Fitting an antibody to a greasy patch among acidic residues

A surface that mixes exposed hydrocarbon with negative charge asks two things of a binder: cover the greasy side chains closely, and avoid stripping water from the carboxylates without offering something in return. The site here, on a bacterial anti-sigma factor antagonist, is such a surface, with leucines and threonines set among aspartates and glutamates in its helices and loops.

The target sequence is: MRIDTQKVGAVTVFEPHGPIIQDDAEVFGGRLDQTLRSSMGRLVLDVSGVPYLDSAGLEILADAAKSLQQTGQSLRLSGANETLRTVFDLTELAGMFDHYQDVNTAVRSFL

The binder is an antibody Fv, with these starting heavy and light chains: VH: EVTLKESGPALVKPTQTLTLTCTFSGFTLTFYLAGIGWIRQPPGKALEWLANILGNDKIHYNPSLKNRLTISKDTSKNQVVLTMTNMDPVDTATYYCARADIFYFVVWGQGTMVTVSS VL: DIQMTQSPSSLSASVGDRVTITCLASEDVKGFLAWYQQKPGKAPKLLIYAAYYLHSGVPSRFSGSGSGTDYTLTISSLQPEDFATYYCQQIYSLPLTFGGGTKVEIK

Modelled complex:
Amino acid sequence: MRIDTQKVGAVTVFEPHGPIIQDDAEVFGGRLDQTLRSSMGRLVLDVSGVPYLDSAGLEILADAAKSLQQTGQSLRLSGANETLRTVFDLTELAGMFDHYQDVNTAVRSFL
Amino acid sequence: EVTLKESGPALVKPTQTLTLTCTFSGFTLTFYLAGIGWIRQPPGKALEWLANILGNDKIHYNPSLKNRLTISKDTSKNQVVLTMTNMDPVDTATYYCARADIFYFVVWGQGTMVTVSS
Amino acid sequence: DIQMTQSPSSLSASVGDRVTITCLASEDVKGFLAWYQQKPGKAPKLLIYAAYYLHSGVPSRFSGSGSGTDYTLTISSLQPEDFATYYCQQIYSLPLTFGGGTKVEIK
Repeated sequence: MRIDTQKVGAVTVFEPHGPIIQDDAEVFGGRLDQTLRSSMGRLVLDVSGVPYLDSAGLEILADAAKSLQQTGQSLRLSGANETLRTVFDLTELAGMFDHYQDVNTAVRSFL
Repeated sequence: EVTLKESGPALVKPTQTLTLTCTFSGFTLTFYLAGIGWIRQPPGKALEWLANILGNDKIHYNPSLKNRLTISKDTSKNQVVLTMTNMDPVDTATYYCARADIFYFVVWGQGTMVTVSS
Repeated sequence: DIQMTQSPSSLSASVGDRVTITCLASEDVKGFLAWYQQKPGKAPKLLIYAAYYLHSGVPSRFSGSGSGTDYTLTISSLQPEDFATYYCQQIYSLPLTFGGGTKVEIK
């Protein structure tokens, strides 16, 4: 799976492409964890290129959100499609994340 | 390798309580999304979902049966137990347990046939 | 409850044929749909999850398509081992519900 990263000011934008399922979820999780540490938690996870995620992908997001919460931070998601939002609702995990319609709004949330 | 196996009585009398045990290996129930579901299939008929239990202890029952069903887990034994009260001949079916990923049943046990008759 | 209607209820086809099975939901299920294969006397096996994605180990001749209320399982070149009954399932809304099944017989 392809993952693009870029900086917008002091914020790192982390943009996976493709479904986060099975083996790709493991790759995604390792890269997300590494980037969260190197950015000191100042990260926007742009999921606009993610059509679906399975339980492995969701566990990675939940674990990242829990880790960030320990330092008073949150996992900021931007660009979730209707499918992802529905998965979050069905699993009762929607409240673990901060949701933004687009990357710019999510980046501004650090101000 | 993920495996599941159902165990319990092959024959139950009407009005009795059925207790089925699902013993699984190759995975553990996690806090969030790995779960065990129970599904039944009357002979020659379609599949019917009964209940799910997730690693975070979230439980869902088929509302048509929820007054009769209880599901619980024993993570130390890798077991999930389904109890169904007031059995009737119409409950004669093969009962499956399956690993649920979210709500998709990704690996199934072989099933156990339960006949309800006097 | 969301009702799942499969068609046809049965079909016969020759080895090598393209086979299409449809599943109609009474409401939009947003792509939260699975396909299972069940051979006589055996437990079901997951083929397709989230409408489109092959479960691990499933042959590439199986594919899923559709959206909204209308979903399709396609077998691009039917093999002798594909003799089975196929079920769709929605997981969008509780209770989880299955279709009535489609029996595929090999001529």

Every structure and outcome here comes from prediction rather than measurement. Residues are numbered sequentially along each chain, not by an antibody scheme. Each variant is built from the best design so far, called the parent, and ranked against it.

In the light p.Tyr49Thr variant, the binder's predicted hold on the target is about the same. This framework tyrosine hydrogen-bonds to target Gln22 and rests against target Tyr52, while threonine makes no lasting contact. Those interactions apparently add little net strength. The parent stays.

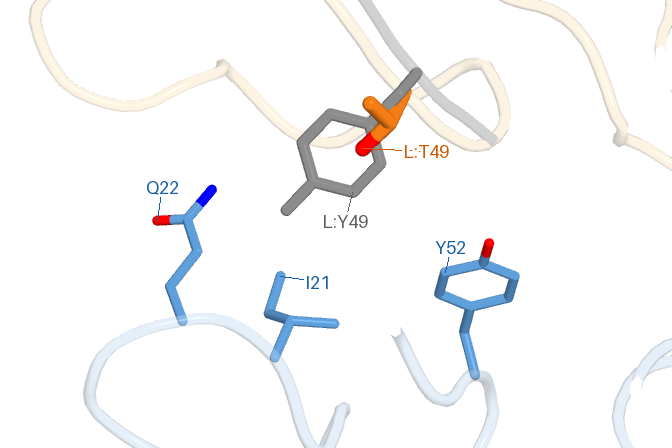
Light p.Tyr49Thr, with the old side chain in gray, the new one in orange and target Ile21, Gln22 and Tyr52 in blue. In every panel, a dashed line is a polar contact in that particular model; the discussion ignores those that don't recur across predictions.

The heavy p.His60Tyr variant is predicted to be a stronger binder than the parent. In CDR-H2, histidine has no steady partner on the target, but tyrosine hydrogen-bonds to target Glu92, probably thanks to its longer reach. Elsewhere, heavy Ile102 loses contact with target Ser55, and light Tyr49 loses its bond to target Gln22. The edit is carried forward.

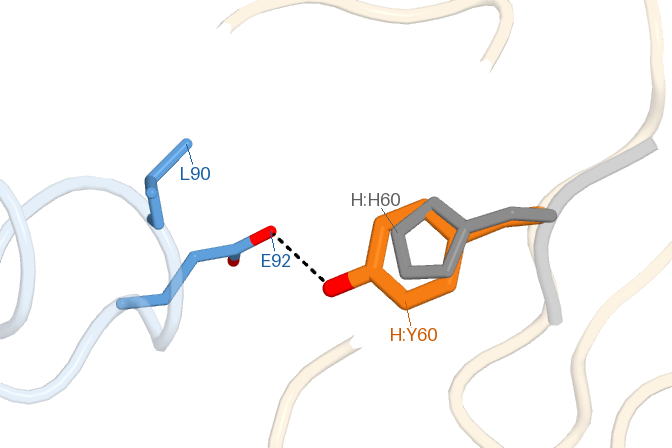
Heavy p.His60Tyr with target Leu90 and Glu92.

Swapped into the parent, heavy p.Tyr32Pro impairs predicted binding. This CDR-H1 tyrosine lies across target Glu59, Ala62, Lys66, Leu93 and Met96, and hydrogen-bonds to Lys66 and, through its backbone, to Glu59. Proline keeps only the packing against Glu59. With no aromatic ring or backbone NH, it seems to remove support that this parent needs, and it is dropped.

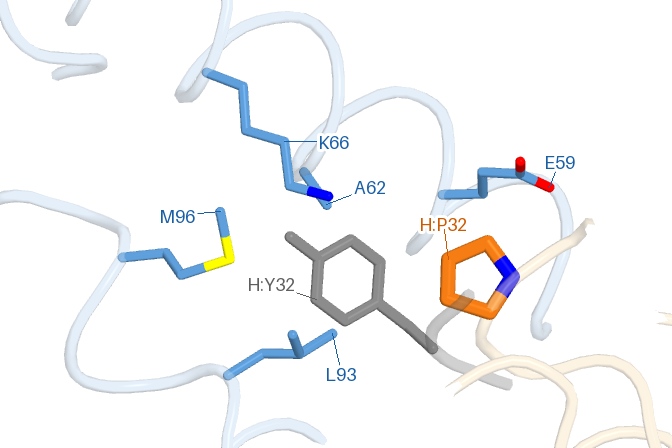
Heavy p.Tyr32Pro with target Glu59, Ala62, Lys66, Leu93 and Met96.

The computed effect of light p.Tyr92Leu is to improve binding. Tyrosine in CDR-L3 sits against target Thr86, whereas leucine only grazes target Thr86 and Leu90. A smaller nonpolar side chain may fit more easily beside this helix, though the contacts show no clear reason for the gain. This variant becomes the parent.

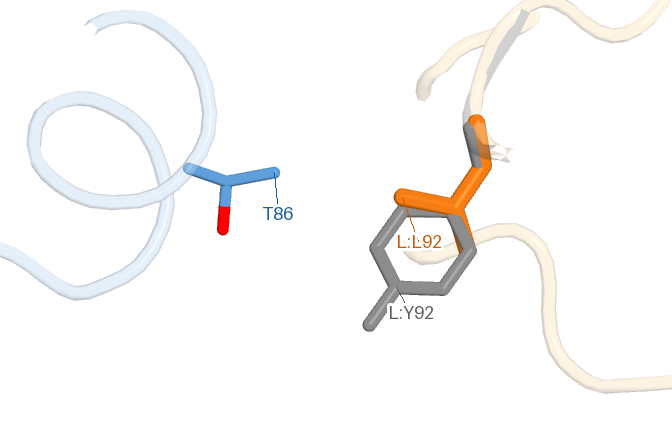
Light p.Tyr92Leu beside target Thr86.

With heavy p.Phe31Arg, light p.Tyr52Asp and light p.His55Gln together, the modelled hold on the target is stronger. In CDR-H1, arginine keeps phenylalanine's packing against target Glu59 and adds salt bridges to target Glu59 and Asp63. In CDR-L2, before and after, light position 52 has no steady target contact and light position 55 just brushes target Gln22. Charge pairing with the acidic helix is the likeliest explanation, but no variant isolates it. All three edits are kept.

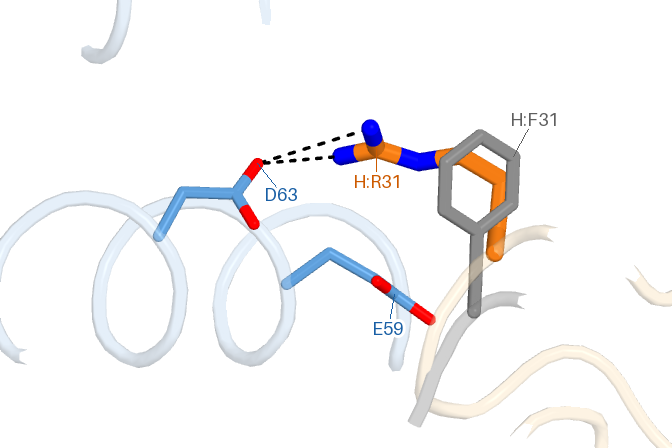
Heavy p.Phe31Arg with target Glu59 and Asp63.

Built from this new parent, a heavy p.Tyr32Pro variant is predicted to be neither stronger nor weaker. Tyrosine here makes its backbone hydrogen bond to target Glu59 and leans on target Lys66 and Met96; proline merely skims Glu59 and Lys66. The same edit carried a cost earlier. Perhaps the tyrosine matters less now that it covers less of the target and neighbouring heavy Arg31 holds the same helix. Tyrosine stays.

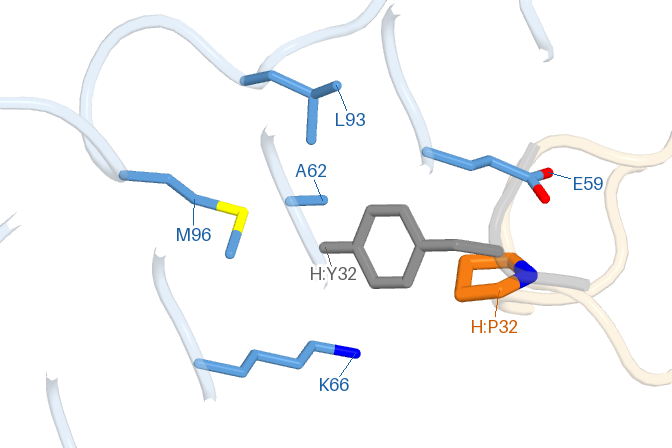
Heavy p.Tyr32Pro, drawn with target Glu59, Lys66 and Met96 among nearby residues.

Introducing heavy p.Phe103His weakens computed binding. Both rings, in CDR-H3, make only glancing contact with target Leu90, and heavy Ile102 even gains contact with target Asp54, so the contacts do not explain the loss. Phenylalanine may support the loop better than the more polar histidine can, and it is retained.

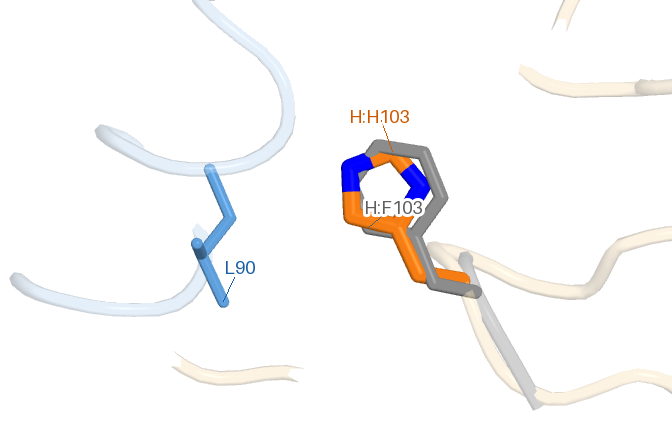
Heavy p.Phe103His near target Leu90.

What heavy p.Asp101Gln does to predicted binding is reduce it sharply. This CDR-H3 aspartate hydrogen-bonds to both the backbone and the side chain of target Ser55, despite lying near the like charge of target Asp54. Glutamine still touches Ser55 but makes neither bond. The short carboxylate's geometry appears to be worth much more than relief from the repulsion. The edit is discarded.

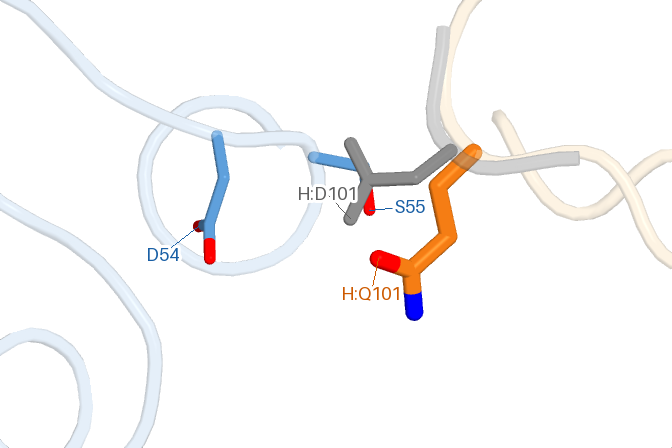
Heavy p.Asp101Gln with target Asp54 and Ser55.

In the variant combining heavy p.Asp101Pro, light p.Ser56Arg and light p.Leu92Ile, the predicted hold is far weaker. The binder cannot be placed reliably, so its new contacts are unknown. In the parent, the two light residues only graze the target, while heavy Asp101 bonds to target Ser55 as proline's side chain cannot. That makes proline the main suspect, though the edits are not separated here. None is kept.

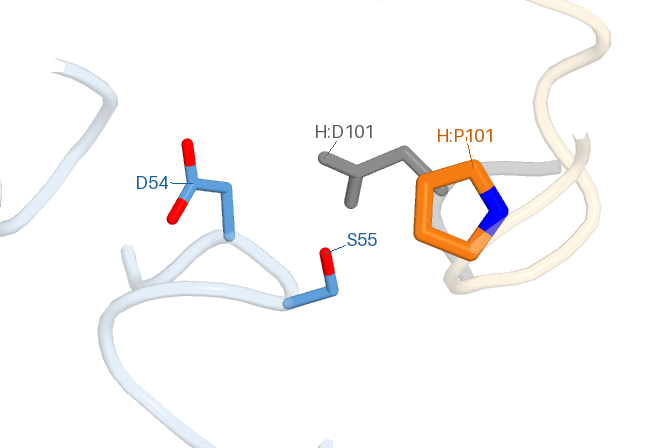
Heavy p.Asp101Pro with target Asp54 and Ser55, the variant laid onto the parent's pose.

The heavy p.Gly35Glu variant is modelled as a stronger binder than its parent. Neither residue at this CDR-H1 position makes steady contact with the target. Elsewhere, heavy Ile102 gains packing against target Asp54 and Ser55, while heavy Tyr32 loses touch with target Met96. The benefit is presumably indirect, perhaps through a shift in how the loops sit. The edit joins the parent.

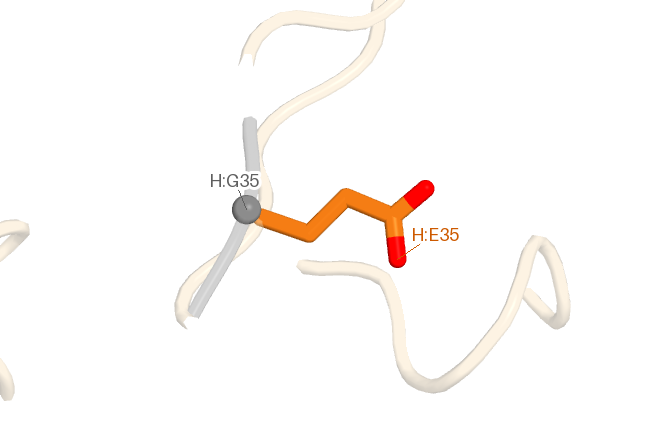
Heavy p.Gly35Glu, with no target residue close enough to draw.

Swapped in together, heavy p.Arg31Tyr, p.Leu33Ser and p.Ile102Leu severely impair predicted binding. Tyrosine still touches target Glu59 but forfeits the salt bridges. Serine keeps its backbone bond and packing with Glu59 but gives up leucine's contacts with target Ser55, Leu58 and Leu93. At heavy position 102, leucine trades target Leu58 and Thr91 for Val87. Lost charge pairing and lost hydrophobic cover could both contribute, and the parent stands.

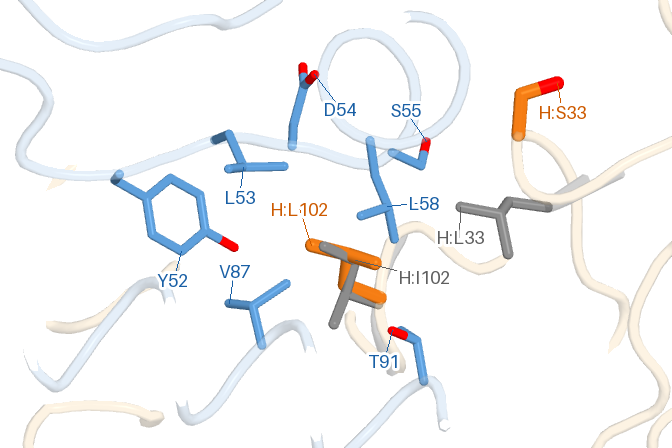
Heavy p.Ile102Leu and p.Leu33Ser with target residues including Asp54, Ser55, Leu58, Val87 and Thr91.

On its own, light p.Leu92Ile does essentially nothing to computed binding. Either isomer lightly touches target Thr86 and Leu90, so branching seems unimportant here. This also suggests that isoleucine was not the trouble when it accompanied heavy p.Asp101Pro. Leucine remains.

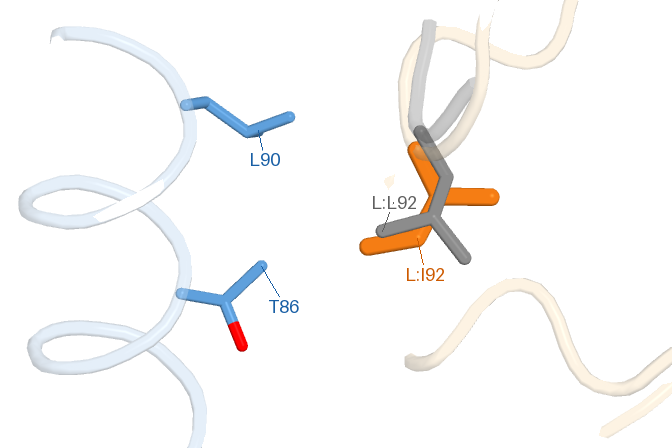
Light p.Leu92Ile with target Thr86 and Leu90.

In the light p.Ser56His variant, the expected hold on the target is effectively unchanged. Histidine, like serine, only brushes target Gln22 from CDR-L2, as might be expected at the rim of an interface. Heavy Tyr32 loses contact with target Leu93 at no evident cost. The edit is not carried forward.

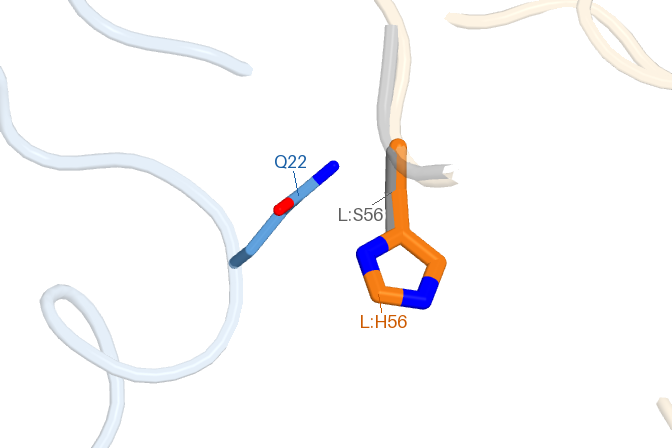
Light p.Ser56His near target Gln22.

The heavy p.Asp101Phe variant is predicted to be a much weaker binder than the parent. No dependable bound arrangement emerges. Phenylalanine cannot reproduce aspartate's hydrogen bonds to target Ser55, and its ring may also crowd this polar spot. Aspartate stays.

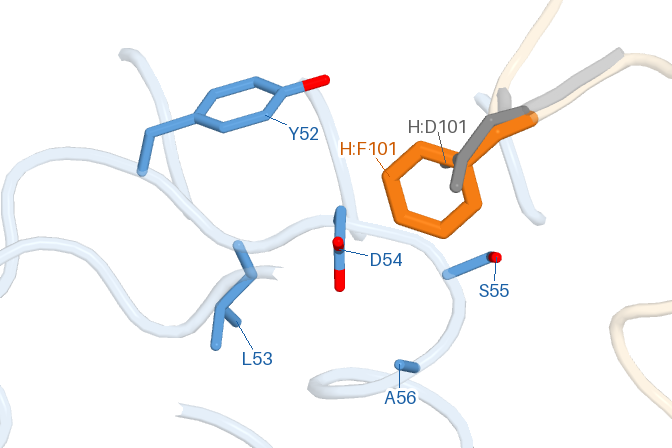
Heavy p.Asp101Phe laid onto the parent's pose, with target Tyr52 through Ala56.

Placed in the parent together, heavy p.Leu33Gln, heavy p.Ile102Tyr and light p.Lys30Glu greatly impair modelled binding. The complex is too uncertain to read, but the parent's contacts suggest causes. Both heavy positions touch target Leu58, and the edits make one polar and the other bulky. In CDR-L1, light Lys30 forms a salt bridge with target Glu82, which glutamate would tend to repel. The blame cannot be apportioned, and all three edits are dropped.

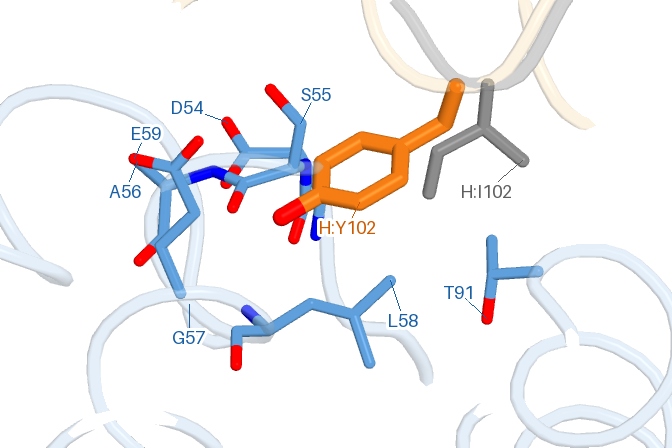
Heavy p.Ile102Tyr, the variant laid onto the parent's pose, with target Asp54 through Glu59 and Thr91.

The predicted effect of heavy p.Thr28Ser on binding is essentially nil. Neither side chain engages the target steadily from this part of CDR-H1, so removing a methyl group probably disturbs little. The parent is unchanged.

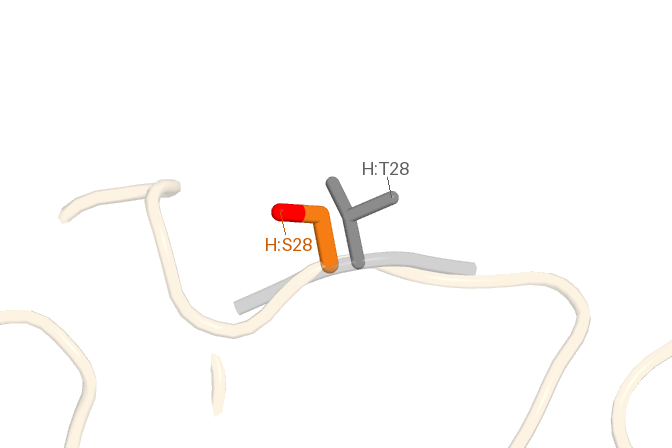
Heavy p.Thr28Ser, with no target residue near enough to show.

In the heavy p.Ile102Arg variant, the computed hold on the target is far weaker. Isoleucine in CDR-H3 nestles against target Asp54, Ser55, Leu58 and Thr91; arginine retains only Leu58 and Thr91. Although the target is acidic, this arginine finds no salt bridge, and putting its charge against a largely nonpolar spot is probably costly. Isoleucine is retained.

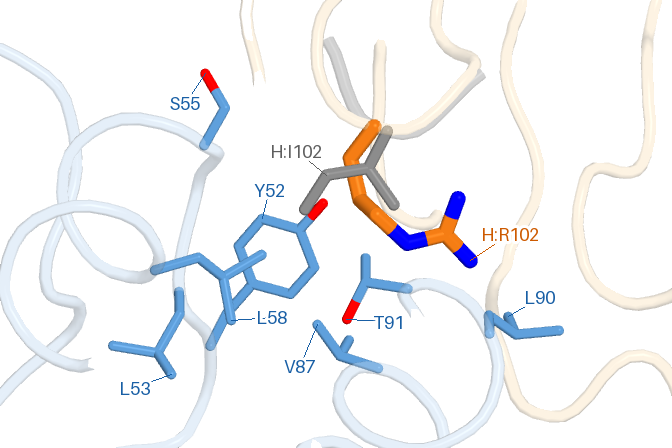
Heavy p.Ile102Arg with target residues including Ser55, Leu58, Val87 and Thr91.

The light p.Phe32Thr variant is predicted to be a weaker binder than the parent. The CDR-L1 phenylalanine spans target Thr83, Thr86, Val87 and Leu90 along one helix face, while threonine scarcely reaches Thr86. New packing of heavy Ile102 against target Val87, and of light Lys30 against target Glu82, apparently cannot make up for the ring. The edit is set aside.

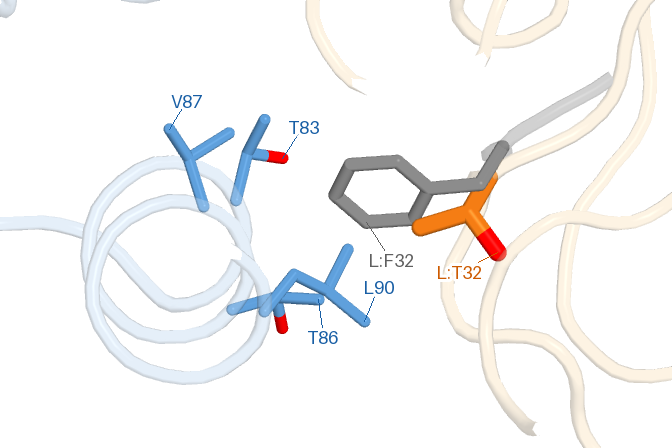
Light p.Phe32Thr with target Thr83, Thr86, Val87 and Leu90.

The best design overall carries heavy p.Phe31Arg, p.Gly35Glu and p.His60Tyr with light p.Tyr52Asp, p.His55Gln and p.Tyr92Leu. Its predicted binding is far better than the starting design's, and its interface is modelled with confidence.

Its sequences are: VH: EVTLKESGPALVKPTQTLTLTCTFSGFTLTRYLAEIGWIRQPPGKALEWLANILGNDKIYYNPSLKNRLTISKDTSKNQVVLTMTNMDPVDTATYYCARADIFYFVVWGQGTMVTVSS VL: DIQMTQSPSSLSASVGDRVTITCLASEDVKGFLAWYQQKPGKAPKLLIYAADYLQSGVPSRFSGSGSGTDYTLTISSLQPEDFATYYCQQILSLPLTFGGGTKVEIK

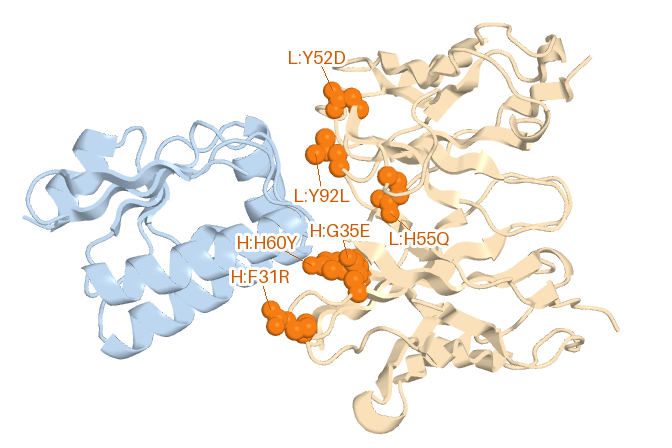
The whole final complex, with the target in pale blue, the binder in pale orange and side chains that differ from the start as orange spheres.

For this target, the predictions favor a short carboxylate at heavy position 101 to bond with target Ser55, surrounded by well-fitted nonpolar side chains. Heavy Ile102 and, on less direct evidence, heavy Leu33 cover target Leu58. Light Phe32 lays a broad ring along the helix bearing target Val87, and phenylalanine is preferred to histidine at heavy position 103.

Around that core, they favor partners for the acidic residues: heavy Tyr60 for target Glu92 and, though edited only in combinations, heavy Arg31 for target Glu59 and Asp63 and light Lys30 for target Glu82. Leucine or isoleucine suits light position 92, and glutamate at heavy position 35 seems to help indirectly. Light positions 49 and 56 and heavy position 28 tolerate the edits tried, while the value of heavy Tyr32 depends on the parent. The changes to avoid, by these predictions, are replacing heavy Asp101 merely because a like charge is close, putting a long charged side chain at heavy position 102, and trading the core's hydrophobic side chains for small polar ones.